The target is an SRPBCC family protein from Nocardia.

Target sequence: MIENIHERTISAPAAQVGELIDKVAVPGNSLWPSPAWPPLELDGPLAAGAAGGHGSVPYTCTAYRPGEFVEFTFAPGFMLDGTHVFEVIDKGAVSSLRHVIRAETRGLSGLLGWHLAVRPLHDALLEELLDNAETAVGTPPEPYRRPVRAQFLYWVSLRLGLD

Starting nanobody, numbered sequentially along its chain: EVQLVESGGGLVQPGGSLTLSCAASGFTFSNYAMAWYRQAPGKKRELVAGVTPVGGTNYMDSVKGRFTISRDNAKNSVYLQMNSLRAEDTAVYYCAAVEAGRDAFGFDYWGQGTLVTVSS

Folding the sequences together gives this model.
Amino acid sequence: MIENIHERTISAPAAQVGELIDKVAVPGNSLWPSPAWPPLELDGPLAAGAAGGHGSVPYTCTAYRPGEFVEFTFAPGFMLDGTHVFEVIDKGAVSSLRHVIRAETRGLSGLLGWHLAVRPLHDALLEELLDNAETAVGTPPEPYRRPVRAQFLYWVSLRLGLD
Amino acid sequence: EVQLVESGGGLVQPGGSLTLSCAASGFTFSNYAMAWYRQAPGKKRELVAGVTPVGGTNYMDSVKGRFTISRDNAKNSVYLQMNSLRAEDTAVYYCAAVEAGRDAFGFDYWGQGTLVTVSS
């Protein structure tokens, strides 16, 4: 079982941050870090049953509470068997935006693929997404600085056409 | 080193007005969301009003239209203008500085509180 958590306290009320996650699959949205990363695309509006993914990562929305919570379940046969979730946590004057992966890896190749390549890229994508959330509410942070290994893997993925 | 010092509390008649002030030191004030909370005897502390670094405000429903939060980044201060005060507004009012961003540790900073009594 892997559990990967990214969280940021955003200087905005939960309702404002909730609008960002409601639009995460809408072209041109301010949250998903495009064009540097492949966009999150679904075969319909964000709702339970909407299928899609980003880049080579396929999943379906399996739960949606507008402004609060989005759960995606990885497609059968993908290297991760489980979910990834966006959640908005109301803290009063500010709110927290959290992304969580909870999944099993499929075999040794899934385990190695996760630790060697997928996790460093995922970590960079999510930290840049969280930077976008802060920017969208008017409090832009100092940009996330990718670790050297993550930047190298990103460059390799672009050359191979995998992202 | 972090200090939040409230002032302006006191006794006032129903329908009256008070202005609470909070002077802050020991941190970069302009980067923090600021808030006023209150706690009446036997009740949980509740958010009254908040103001973000960019001036966005939010209020609890019972004070909307009566209370106004504001901040002055040049003076490292936050204010709560309370108008049309009611007996149910009687509480200790606390100033809070709320951390946000990548390096947030989950600790808010709190003042000592200032008592507001609304009594006929």

All structures and binding effects here are predicted by computation; none is measured.

## Trial 1: A100F/A104K

Q: Is A100F/A104K enhancing, neutral or detrimental for affinity?

A: It is predicted to be strongly detrimental. In the binder's CDR3, Ala100 rests against target Thr9 and Ser11, while Ala104 grazes Thr9. With both enlarged, no reliable complex emerges. Crowding is plausible, though neither mutation can be singled out.

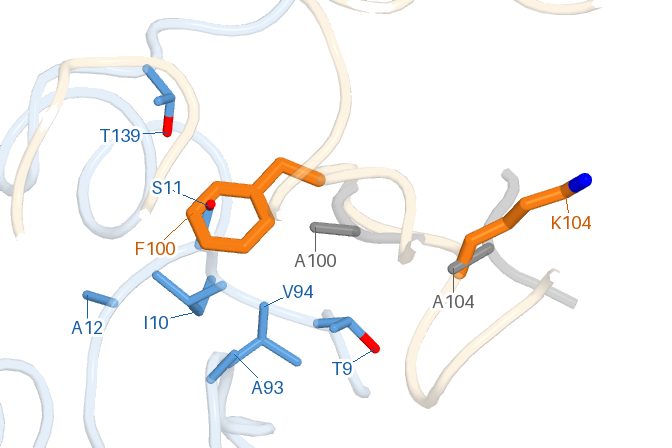
A100F/A104K laid onto the earlier pose near target Thr9 and Ser11, with old side chains gray, new ones orange and target residues blue. Throughout, dashed lines are the polar contacts of just the one model drawn; only those that persist from model to model count as bonds in the text.

## Trial 2: N58Y

Q: Would you expect N58Y to loosen the binder's hold?

A: Yes, the modelled hold loosens greatly. Binder Asn58, in CDR2, only brushes target Gly92 and Ala93, and tyrosine leaves the binder without a convincing placement. The ring may not fit the interface as it is arranged here.

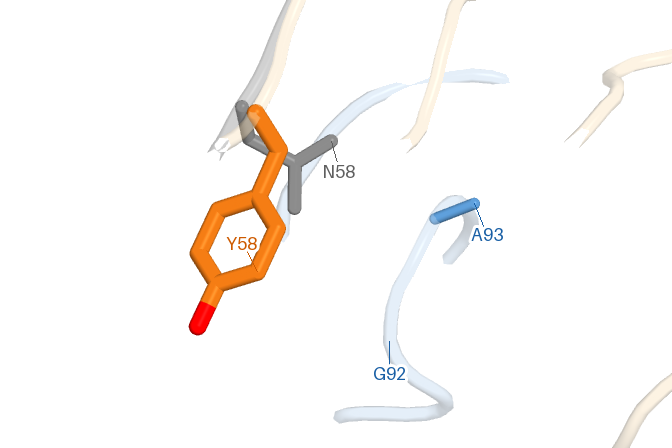
N58Y laid onto the earlier pose beside target Gly92 and Ala93.

## Trial 3: A33Q/G101N

Q: How does A33Q/G101N alter recognition of the target?

A: Predicted recognition worsens sharply. Binder Ala33, in CDR1, lightly meets target Ser11 and Val94, and binder Gly101 makes a backbone-to-backbone hydrogen bond with target Thr9. The variant has no dependable pose. Glycine allows unusual backbone shapes, so replacing it could disturb that bond, but glutamine could also crowd its site.

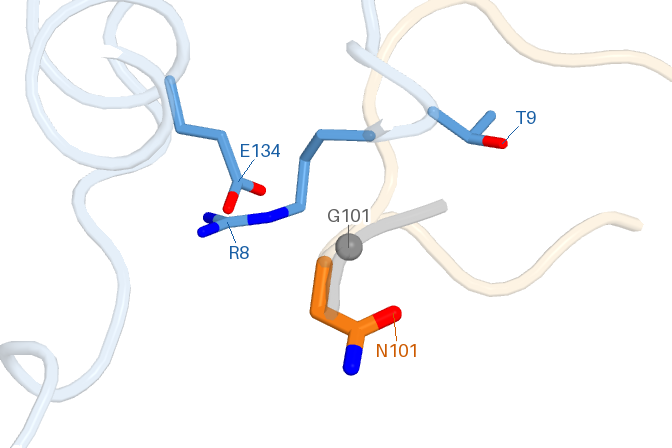
G101N laid onto the earlier pose near target Arg8, Thr9 and Glu134.

## Trial 4: E99R

Q: Should E99R be considered a gain-of-binding variant?

A: Yes, it gains predicted binding, and Arg99 enters the working design. This CDR3 position only grazes target Thr9 before and after, so the contacts do not explain the gain. Reversing the charge might affect the loop's shape or its longer-range electrostatics.

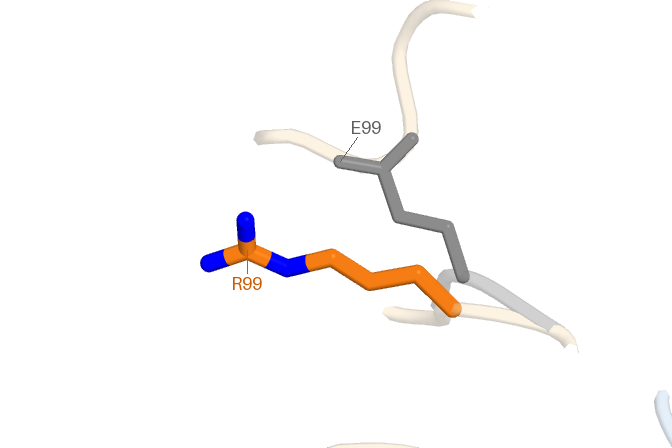
E99R, with no target residue close enough to draw.

## Trial 5: N58Y/D108T

Q: Would N58Y/D108T make this binder worse or better?

A: Far worse, by prediction. In the working design, binder Asn58 lies against target Pro13 and hydrogen-bonds to the backbone of Gly92, while binder Asp108 in CDR3 has no steady contact. The variant cannot be placed reliably. Losing the asparagine's bond may matter, but either mutation could be responsible.

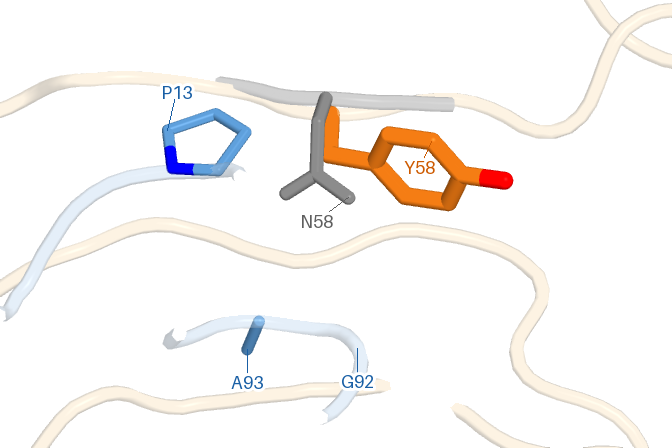
N58Y laid onto the earlier pose near target Pro13, Gly92 and Ala93.

## Trial 6: D108T

Q: Does D108T alone reduce how well the binder holds on?

A: Yes, the computed hold is greatly reduced. No credible complex remains, although binder Asp108 has no lasting target contact to lose. The aspartate may instead support the shape of CDR3. This mutation could also suffice to account for the previous result.

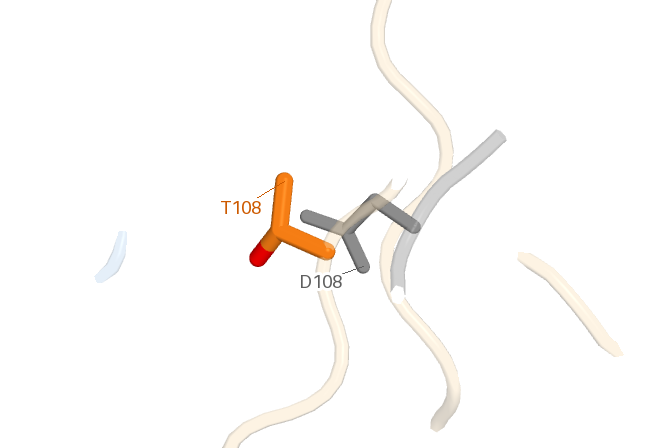
D108T, with no target residue near enough to show.

## Trial 7: V54W/A100L

Q: How would you classify V54W/A100L: enhancing, neutral or detrimental?

A: Severely detrimental to predicted affinity. Binder Val54 in CDR2 sits against target Gly138, and binder Ala100 against target Thr9 and Ser11. The larger pair yields no trustworthy pose, perhaps because these close contacts leave little room for more hydrophobic bulk.

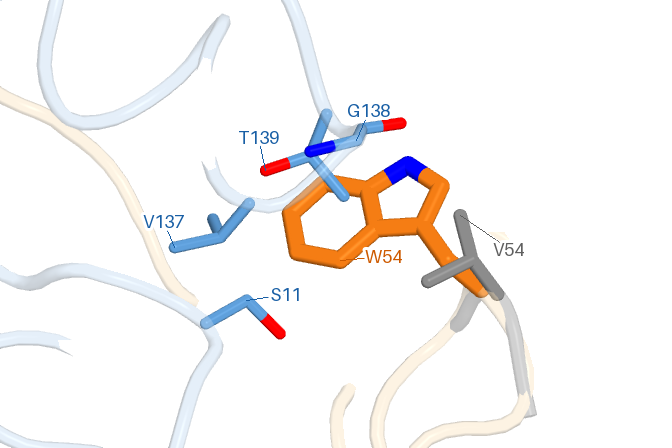
V54W laid onto the earlier pose near target Ser11, Val137, Gly138 and Thr139.

## Trial 8: V54S/G101E

Q: Is V54S/G101E likely to loosen the hold?

A: Yes, the predicted hold is far looser, with no well-defined complex. Serine reduces the nonpolar surface that binder Val54 offers target Gly138. Glutamate adds bulk and charge where binder Gly101 pairs with the backbone of target Thr9. Either could be costly.

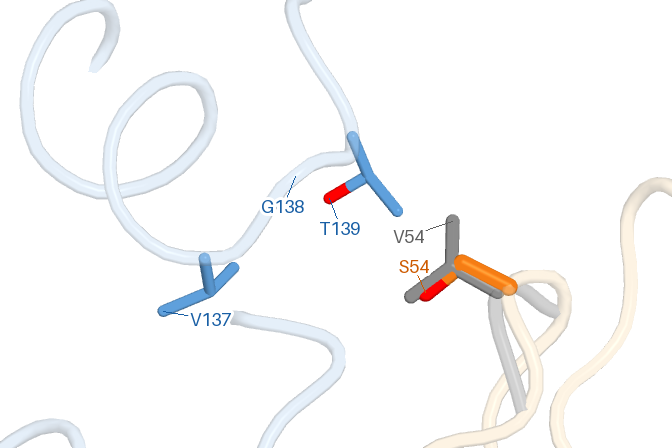
V54S laid onto the earlier pose near target Val137, Gly138 and Thr139.

## Trial 9: G101L/A104G

Q: What does G101L/A104G do to recognition?

A: Modelled recognition becomes much worse, and the binder's placement is uncertain. Binder Ala104 has no steady contact in the working design, whereas Gly101 bonds to target Thr9. Suspicion falls on the leucine, although a new glycine could also make the loop too flexible.

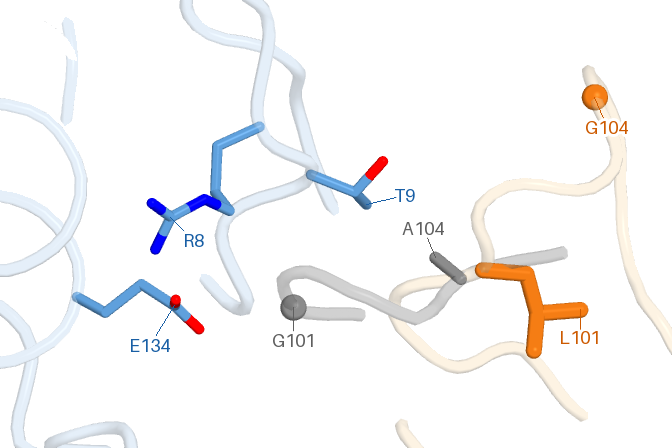
G101L/A104G laid onto the earlier pose near target Arg8, Thr9 and Glu134.

## Trial 10: M34W/A100E

Q: Does M34W/A100E count as a gain of binding?

A: No, predicted binding falls steeply, leaving no reliable pose. Glutamate puts a long, charged side chain where binder Ala100 meets target Thr9 and Ser11. Binder Met34 in CDR1 only skims target Ala93, but this position usually faces a nanobody's core, which tryptophan might disrupt.

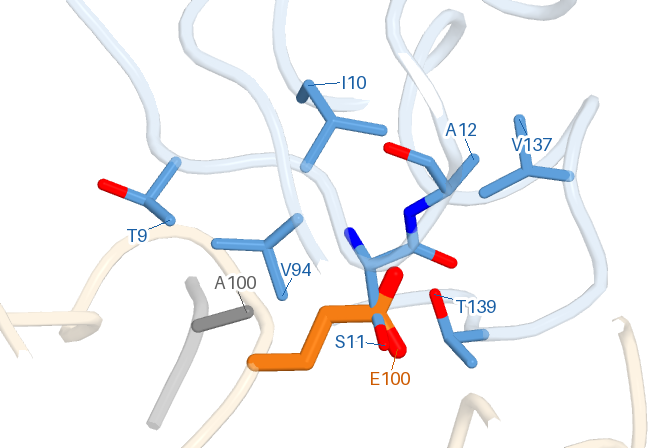
A100E laid onto the earlier pose near target Thr9, Ser11, Val94 and Thr139.

## Trial 11: V54S/A100N

Q: Hypothetically, would V54S/A100N bind worse or better?

A: Much worse in the model. Binder Val54 and Ala100 lean on target Gly138 and on Thr9 and Ser11, respectively, and their replacements give no convincing complex. Polar groups are costly to bury without hydrogen-bond partners, which may be the trouble here.

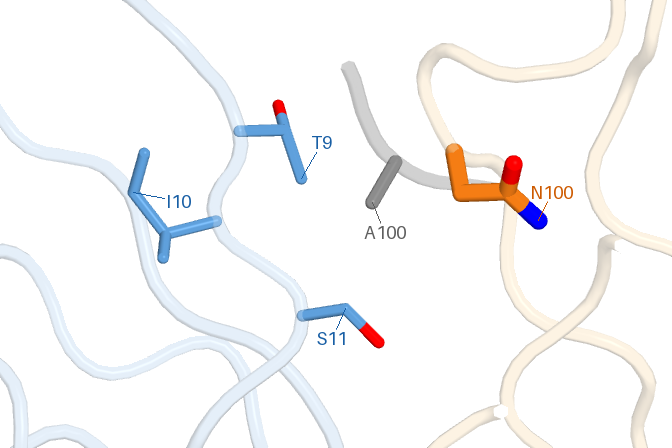
A100N laid onto the earlier pose beside target Thr9, Ile10 and Ser11.

## Trial 12: R99D/R102F

Q: Does R99D/R102F weaken the binder's grip?

A: Yes, the predicted grip is drastically reduced, with no dependable pose. Binder Arg102 in CDR3 forms a salt bridge with target Asp131, hydrogen-bonds to the Glu142 backbone and lies against Arg8 despite their like charges. Phenylalanine can make neither polar interaction. R99D also restores a negative charge at binder position 99, so the blame may be shared.

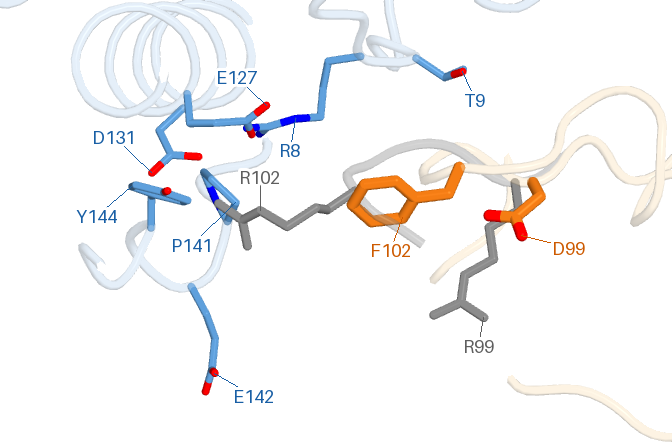
R99D/R102F laid onto the earlier pose near target Arg8, Asp131 and Glu142.

## Trial 13: V98E/G101L

Q: Enhancing, neutral or detrimental: which describes V98E/G101L?

A: Highly detrimental to computed affinity. Binder Val98 in CDR3 makes a hydrophobic contact with target Val94, an unpromising partner for glutamate. The binder also loses the glycine that bonds to target Thr9. No credible pose remains, and the two effects cannot be separated.

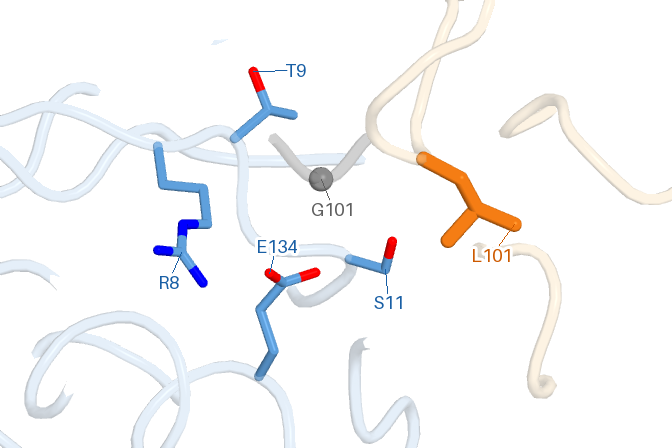
G101L with target Arg8, Thr9, Ser11 and Glu134.

## Trial 14: A33V/N58Y

Q: Would you expect A33V/N58Y to loosen the hold?

A: No, the predicted hold tightens, and both mutations join the working design. Binder Val33 presses on target Ser11 and Val94, which alanine only brushes. Binder Tyr58 covers target Ala12, Pro13 and Ala93, and hydrogen-bonds to the backbone of Ala93 instead of Gly92.

Other binder residues adjust. In the framework, Tyr37 gains a hydrogen bond to the target's Ala93 backbone and Leu47 shifts from target Gly92 to Ala93, while Thr52 in CDR2 gains contact with target Thr139. Since N58Y fares badly in the starting design, its value depends on context. Val33 may seat the binder so that the ring fits, though Arg99 could also contribute.

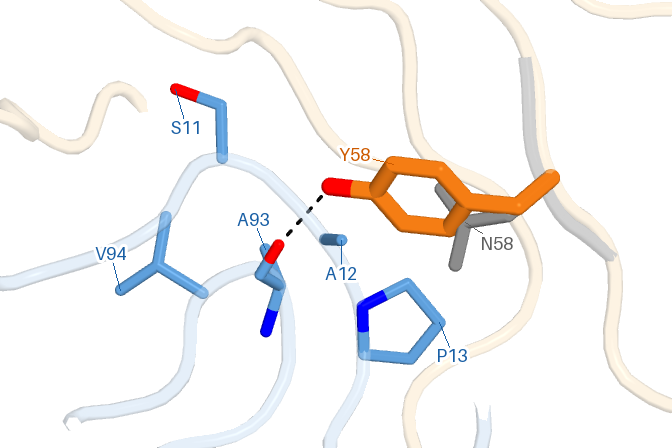
N58Y, with the old binder laid onto the new pose, near target Ala12, Pro13 and Ala93.

## Trial 15: V98A/A100Q

Q: How does V98A/A100Q change recognition?

A: Predicted recognition deteriorates greatly, and no reliable complex emerges. Alanine shortens the binder side chain that reaches target Val94, while glutamine lengthens the one against target Thr9 and Ser11. The pair may open a gap at one site and crowd the other.

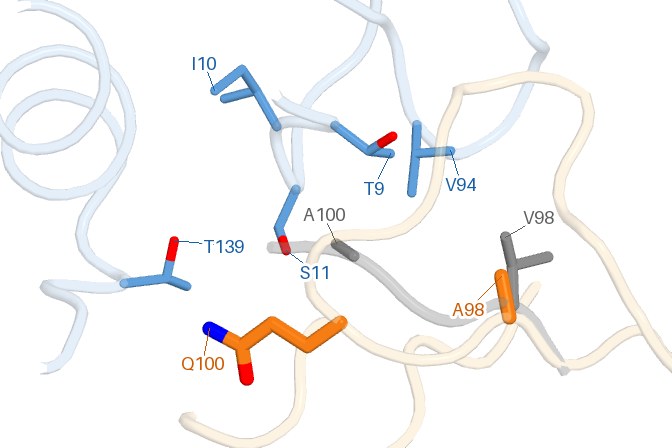
V98A/A100Q laid onto the earlier pose near target Thr9, Ser11 and Val94.

## Trial 16: Y58L/R99S

Q: Is Y58L/R99S a gain-of-binding variant?

A: No, it loses much of its predicted binding. Binder Leu58 merely grazes target Gly92 and Ala93, lacking tyrosine's broad packing and hydrogen bond. Binder Tyr37 loses its bond to target Ala93, and Thr52 its contact with target Thr139. New packing by binder Val33, Leu47 and Pro53 does not compensate. Binder position 99 still just brushes target Thr9, so the contacts point toward Y58L without clearing R99S.

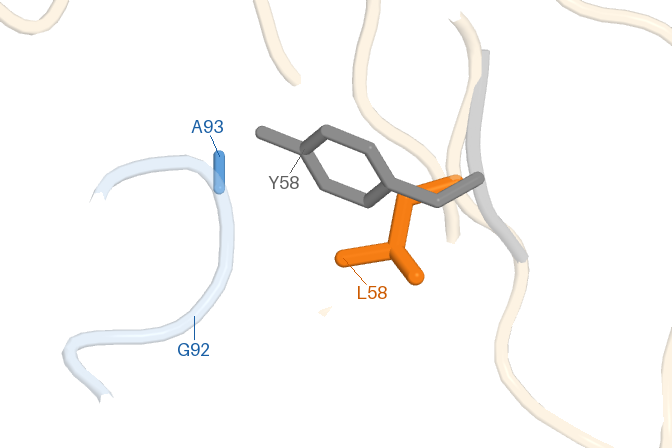
Y58L, with the old binder laid onto the new pose, beside target Gly92 and Ala93.

## Trial 17: A35R/T52K

Q: Would A35R/T52K leave binding worse or better?

A: Far worse, according to the prediction. Binder Ala35 in CDR1 lightly touches target Ala93, and binder Thr52 rests on target Thr139. The variant has no convincing pose, possibly because long, positively charged side chains are hard to accommodate there.

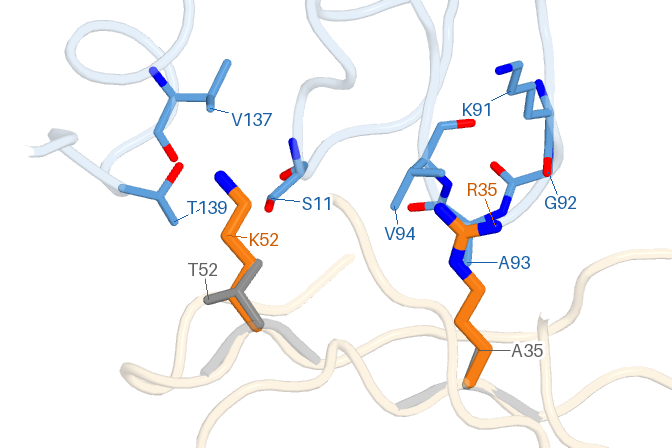
A35R/T52K laid onto the earlier pose near target Ser11, Lys91, Ala93 and Thr139.

## Trial 18: G56V/F105D

Q: Does G56V/F105D reduce how well the binder holds the target?

A: No, the modelled hold becomes firmer, and the working design keeps both mutations. Binder Gly56 in CDR2 has no steady contact, whereas valine reaches target Gly138, whose lack of a side chain permits close packing. Binder position 105 in CDR3 makes no lasting contact as either residue. The new packing is a plausible cause, but neither mutation is tested alone.

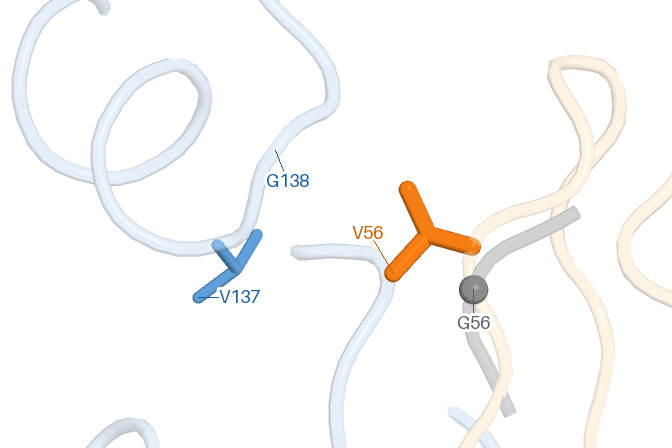
G56V beside target Val137 and Gly138.

## What the predictions favor

The best design carries A33V/G56V/N58Y/E99R/F105D. It is predicted to bind far better than the start, with a confidently modelled interface.

Final sequence: EVQLVESGGGLVQPGGSLTLSCAASGFTFSNYVMAWYRQAPGKKRELVAGVTPVGVTYYMDSVKGRFTISRDNAKNSVYLQMNSLRAEDTAVYYCAAVRAGRDADGFDYWGQGTLVTVSS

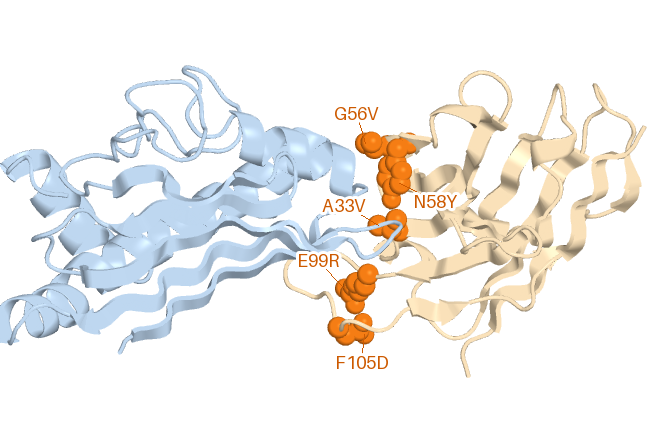
The whole final complex, with the target pale blue, the binder pale orange and side chains that differ from the start as orange spheres.

In the binder's CDR3, the predictions favor small residues along the target strand around Thr9: Ala100 and Ala104 for close packing, and Gly101 for the backbone hydrogen bond. They also favor hydrophobic Val98 against target Val94, and Arg102 for its bonds to target Asp131 and Glu142. Binder Arg99 is preferred to glutamate and Asp108 to threonine, although direct contacts explain neither preference.

Elsewhere, they favor binder Tyr58, accompanied by Val33, spreading its ring over target Ala12, Pro13 and Ala93. Binder Tyr37 and Leu47 add a hydrogen bond and nonpolar packing at target Ala93, while the compact binder residues Thr52 and Val56 meet the target loop at Thr139 and Gly138.

The predictions argue against enlarging binder positions 100 and 101, replacing Val54, Val98 or Arg102, and putting long charged side chains at 35 and 52. These cautions come from paired mutations, so they apply most firmly to the combinations tried.